Mutating a nanobody against an SMI1/KNR4 family protein from Methanobacterium

The target, an SMI1/KNR4 family protein or possibly one domain of it: MKESYPDQFMVSYENKKKSYLFNLKWEDTHLVLKELSDDQPDMQENITPTASEWLDFWHRMDEIGIWDWYGEYIMTCSDACMEGDEWEIHILYGDVRIESYGANSYPSTFREFVKSLEELTGVVIEFIQED

The starting nanobody (VHH), numbered sequentially rather than by an antibody scheme: QVKLEESGGGLVQAGRSLRLSCAASEHFSRFSVLGWFRQAPGKERESVAVINLSERDISYADSVKGRFTISRDNAKKTLYLQMNSLKPEDTAVYYCAALTVKNPDEWSWGQGTQVTVSS

This is the structural model for those sequences.
Amino acid sequence: MKESYPDQFMVSYENKKKSYLFNLKWEDTHLVLKELSDDQPDMQENITPTASEWLDFWHRMDEIGIWDWYGEYIMTCSDACMEGDEWEIHILYGDVRIESYGANSYPSTFREFVKSLEELTGVVIEFIQED
Amino acid sequence: QVKLEESGGGLVQAGRSLRLSCAASEHFSRFSVLGWFRQAPGKERESVAVINLSERDISYADSVKGRFTISRDNAKKTLYLQMNSLKPEDTAVYYCAALTVKNPDEWSWGQGTQVTVSS
């Protein structure tokens, strides 16, 4: 059977314009989920996905090609982008790894990654581009 | 276990307004869909207004478009239905309903609140 748990797992997403922070980190035996925003009660929970849920997640990561994402996705902006978003991903799972950071810019499969995190955690993530 | 509790129903004259509230036991980030449904006597339960949180859209039944507005207050974990220009045919039991991210095929329902519109 394939190992189901990551060796390292940290995902962070912050939208300063909306005062929103989402953070998910593997702490030995469980994920610690933290969600903060001005218009909601703070959430901090320990989450222990099942082995099957982890294996589904890794399958999705392979499908979206996360392991081939660039190390950085940066959009250079004026002062107007000071209130944009930032994200950071550090995952080590067996022999695959991704370390990627972005500001106001995203790989083409980023939305699929966010949906996979929602399925893994049971929490809707406020990654919403303004219309 | 998601708990949903409706309030704000009552008897109201046609043409008037009423606002329904639904208190949720869980943080709204746990839900993929939140909505209001209604059931008139002898009829099947029908959707009235639905927020899809995952897809970030809102839909309304044709019969209520322009008159009803769904909204939410995340800090209070409360869903609202503002019902303006009420008609006798809006008479029904109104239910708050939710789908969670983990159980997207299984609705959780409130107990319902009666709305009666008199002419």

The site was largely acidic. It took in the target's strand residues E35, M43 and E45, the D39–P41 loop, helical E53 and K115–T121, and the loop from G122 to I128. In the starting complex, the binder's CDR1 lay against E35, Q40–E45, V123 and V124, its CDR2 against K115, F127 and I128, and its CDR3 against E53, L120 and G122. Framework residues N74 and A75 met the target's Q40 and D39.

All structures and binding effects here are computed, not measured, and may be mistaken. Each design was made from the best one so far, called the parent.

1. K102R, in CDR3, lowered predicted affinity. The lysine had formed a salt bridge with the target's E53, hydrogen-bonded to the backbone of L120 and rested on G122. With arginine, the complex could not be modelled reliably. Since the charge was preserved, the spot may suit lysine's compact amino group better than a broad guanidinium.

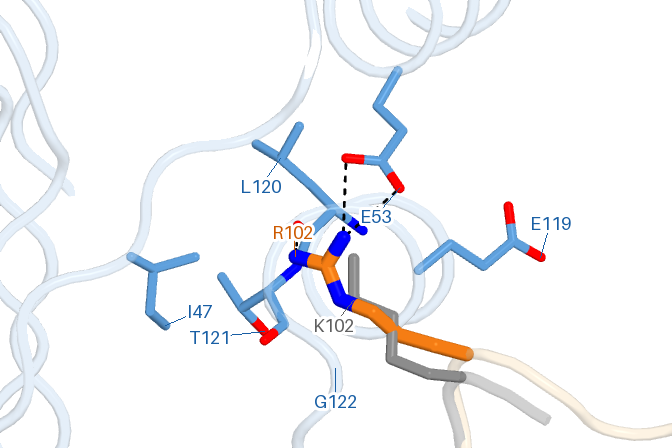
K102R near the target's E53, L120 and G122, with the old side chain gray, the new one orange and target residues blue. The close-ups each come from a single predicted structure, whose polar contacts are dashed; the text goes by what most predictions agree on, which may be fewer bonds.

2. F31P, in CDR1, made a poorer predicted binder, with no dependable placement on the target. The phenylalanine had only grazed the target's V124, so lost contact explains little. Proline restricts the backbone and removes its amide hydrogen, which may have distorted the loop carrying the binder's S29 and R30.

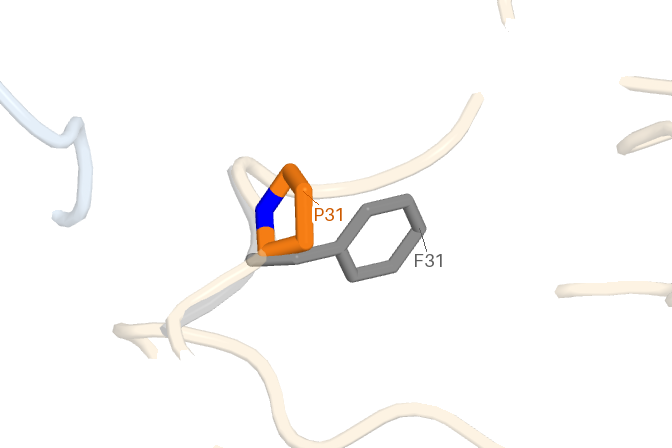
F31P, with the variant laid onto the parent's pose and no target residue close enough to draw.

3. With H27F+F31H, both in CDR1, predicted affinity was lower, and the binding geometry was uncertain. H27 had packed against the target's Q40 and M43 and hydrogen-bonded to Q40 and the backbone of P41. A phenyl ring cannot make those bonds, but position 31 also became more polar, so neither mutation can be singled out.

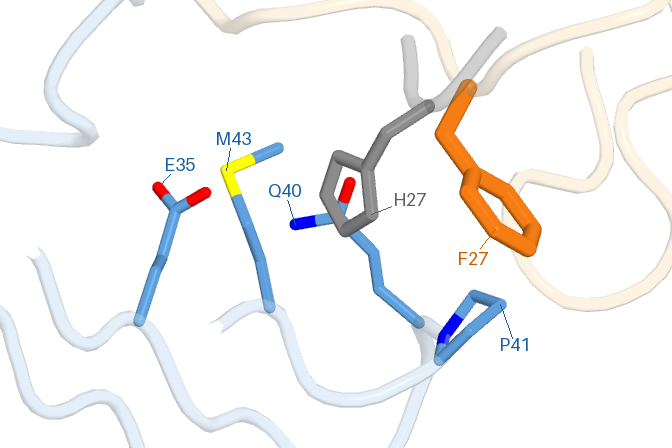
H27F beside the target's Q40, P41 and M43, with the variant laid onto the parent's pose.

4. R56G+W107F, in CDR2 and CDR3, left predicted affinity about the same, and the parent was retained. R56 had hydrogen-bonded to the backbone of the target's F127 and leaned on I128, whereas glycine made no lasting contact. Position 107 was off the interface with either ring. The arginine's contacts therefore looked dispensable, unless W107F offset their loss.

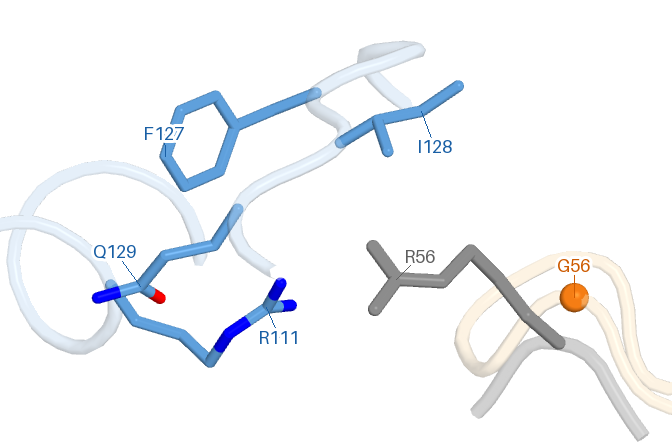
R56G near the target's F127 and I128.

5. H27I+V101W, in CDR1 and CDR3, was a poorer predicted binder and gave no trustworthy model of the complex. Isoleucine could not reproduce the histidine's hydrogen bonds. V101 had sat against the target's G122, where a close approach to the main chain may leave little room for tryptophan. Either mutation could have been responsible.

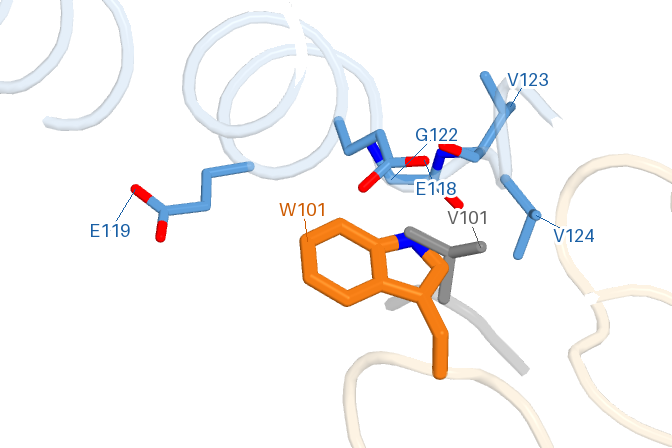
V101W near the target's E118, G122 and V124.

6. D57T, in CDR2, made no appreciable difference to predicted affinity and was not kept. Neither residue held a contact with the target. Removing a negative charge might seem useful against an acidic surface, but this one was probably too far away to matter.

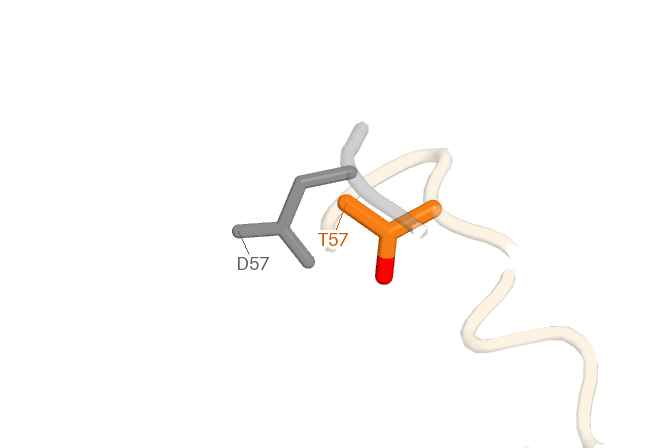
D57T, with no target residue close enough to draw.

7. S54Q, in CDR2, raised predicted affinity. The serine had just brushed the target's V124, while glutamine packed against it and hydrogen-bonded to E118. The extra length apparently let a neutral amide reach the carboxylate, with the stem of the side chain lying on the valine. This design became the parent.

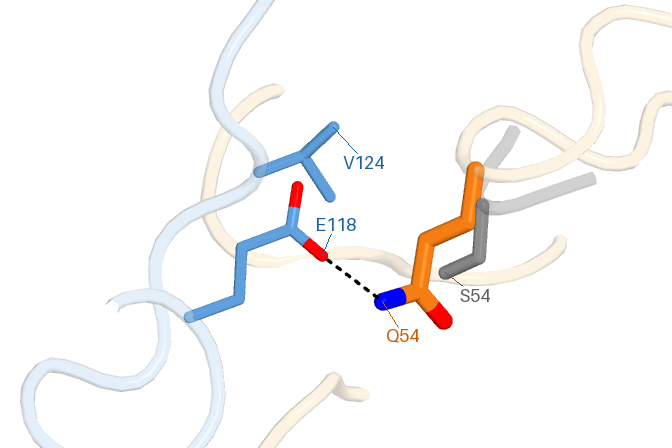
S54Q with the target's E118 and V124.

8. S29E, in CDR1, gave a much poorer predicted binder. The serine had hydrogen-bonded to the target's E35, and its backbone had paired with that of V124. The variant could not be placed with confidence, but a likely explanation is repulsion, since a hydrogen-bond donor facing E35 had been replaced by another carboxylate.

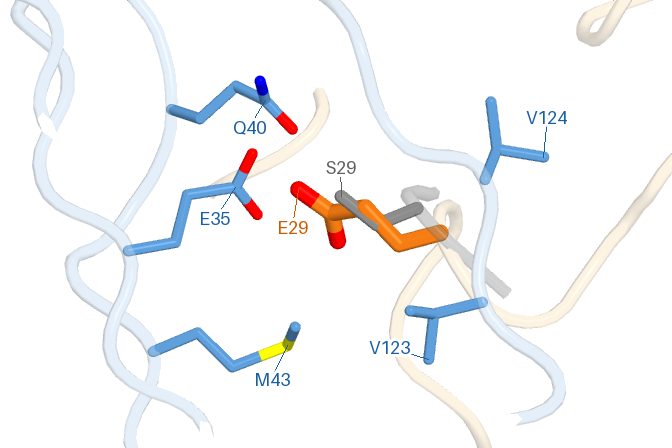
S29E near the target's E35, M43 and V124.

9. Predicted affinity fell sharply with H27S+R56I, in CDR1 and CDR2. Serine gave up the histidine's packing on the target's Q40 and M43 and its bond to the P41 backbone. Isoleucine only skimmed I128, where arginine had packed on E126 and I128 and bonded to the F127 backbone. The binder's S29 also lost its bond to E35. The tolerance of glycine at 56 in design 4 casts suspicion on H27S, although a branched isoleucine could carry its own cost.

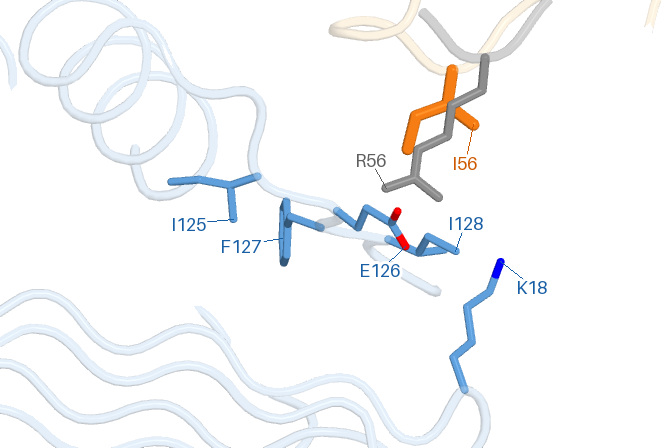
R56I near the target's E126, F127 and I128.

10. S29R, in CDR1, produced a better predicted binder. Arginine kept the backbone pairing with the target's V124 and turned serine's hydrogen bond to E35 into a salt bridge. It also packed on E35, Q40, M43 and V123 and made backbone-mediated hydrogen bonds with Q40 and P41. The binder's N74 gained packing on D39, while H27 gave up M43 and its P41 bond, and R30 came off V123. Together with S29E, this suggested a pocket suited to a long, positive side chain. S29R was carried forward.

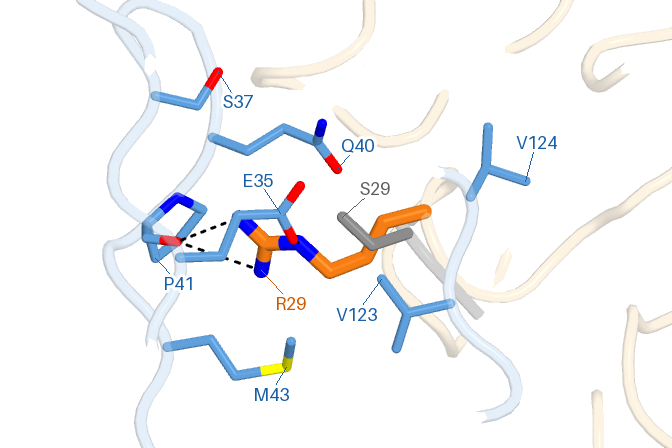
S29R among the target's E35, Q40, P41, M43, V123 and V124.

11. For H27W+R56H, in CDR1 and CDR2, predicted affinity was higher. In this parent, H27 had packed only on the target's P41, and tryptophan covered Q40 as well. H56 kept the arginine's packing on I128 and restored the bond to the F127 backbone. With R29 now bonding to P41, a broad ring may have been more useful at 27 than histidine's polarity, though the two mutations were not separated. Both passed into the new parent.

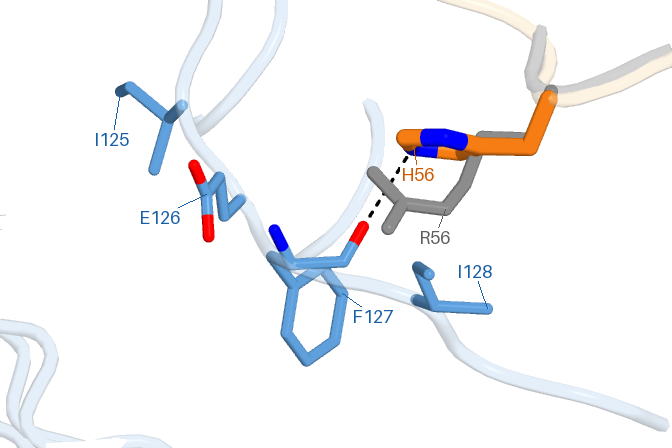
R56H alongside the target's E126, F127 and I128.

12. L53W, in CDR2, lowered predicted affinity substantially. Tryptophan did pack against the target's V124, which leucine had scarcely reached. However, the binder's R29 lost its hydrogen bonds with Q40 and P41, and E55 lost its salt bridge to K115. The bulky ring probably shifted the nanobody, gaining local packing at the expense of polar contacts in both CDR1 and CDR2.

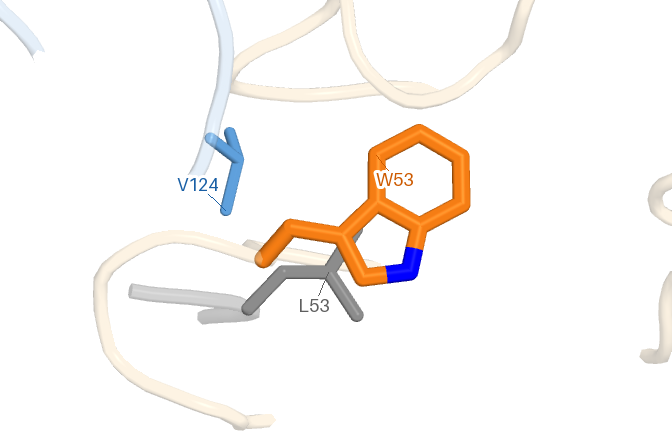
L53W next to the target's V124.

13. E55D, in CDR2, was a poorer predicted binder. Glutamate had formed a salt bridge with the target's K115, whereas aspartate held no contact. The binder's Q54 picked up packing on E118, evidently too little to compensate. With the charge unchanged, the simplest reading is that a side chain one methylene shorter could not reach the lysine.

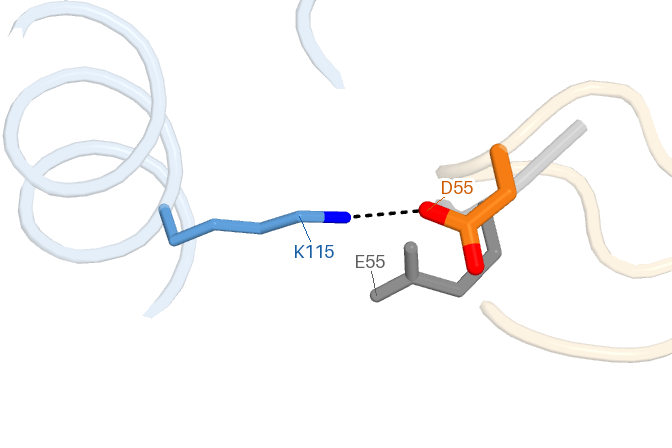
E55D and the target's K115.

14. F28S, in CDR1, brought a large drop in predicted affinity. The phenylalanine had made only glancing contact with the target's Q40, and serine made none that persisted. Yet the binder's W27 came off P41 and R29 lost its bonds with Q40 and P41, which a new salt bridge from framework R72 to the target's E126 did not make up for. F28 probably supported the loop and held its neighbours in position.

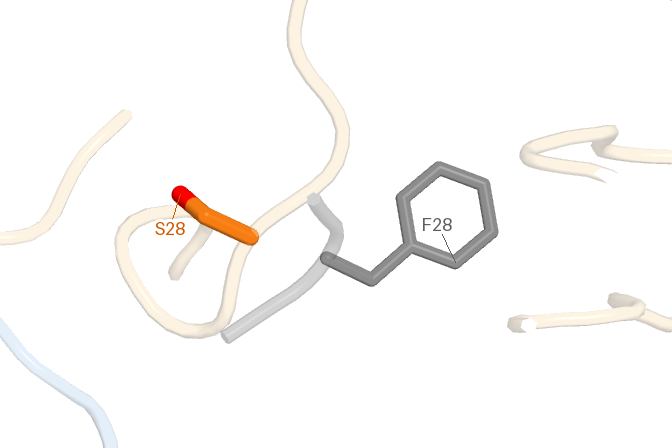
F28S, with the old binder laid onto the new pose and no target residue close enough to draw.

15. F31L+P104R, in CDR1 and CDR3, had higher predicted affinity. Leucine, like phenylalanine, lay at the fringe of the target's V124. P104 had been out of contact, whereas arginine formed a salt bridge with E119. The binder's R29 lost its packing on E35 but kept that salt bridge. The new charge pair is the most visible explanation, although a contribution from leucine cannot be excluded. Both mutations were kept.

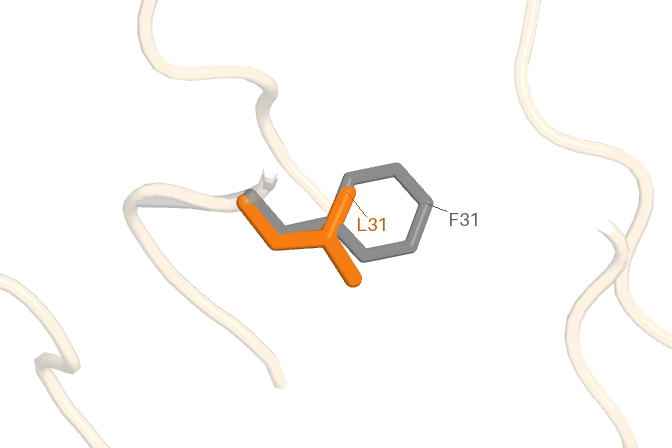
F31L, with no target residue close enough to draw.

The best design overall carried H27W+S29R+F31L+S54Q+R56H+P104R. It was a far better predicted binder than the start, and its interface was modelled with confidence.

Its sequence: QVKLEESGGGLVQAGRSLRLSCAASEWFRRLSVLGWFRQAPGKERESVAVINLQEHDISYADSVKGRFTISRDNAKKTLYLQMNSLKPEDTAVYYCAALTVKNRDEWSWGQGTQVTVSS

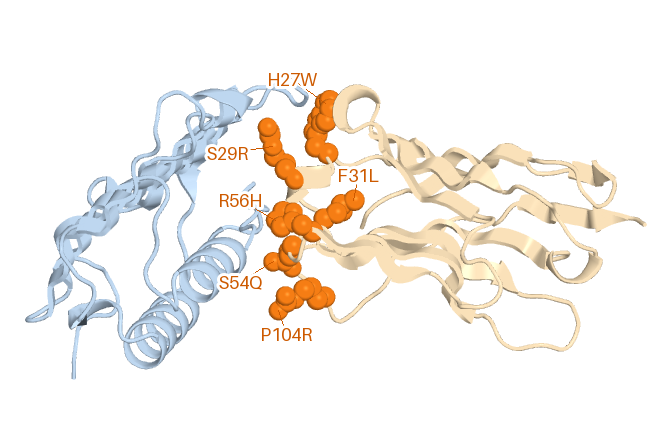
The final complex, with the target pale blue, the binder pale orange and the side chains that differ from the start as orange spheres.

The predictions favored a binder that answered this target's carboxylates with positive side chains of suitable reach and shape: R29 to E35, R30 to E45, lysine rather than arginine at 102 to E53, and probably R104 to E119. In CDR2, they favored a glutamine at 54 to reach E118 and a full-length glutamate at 55 for K115. The backbone of binder residue 29 paired with the target's V124, and that of A75 with D39. W27 on the target's Q40 and P41, V101 on E118 and G122, and H56 on F127 and I128 completed the fit, though none of these was tested alone and position 56 appeared less critical.

The predictions argued against an acid at binder position 29, a shorter acid at 55 and tryptophan at 53. They also disfavored proline at 31 and serine in place of F28, positions that hardly met the target but probably shaped the loop that did.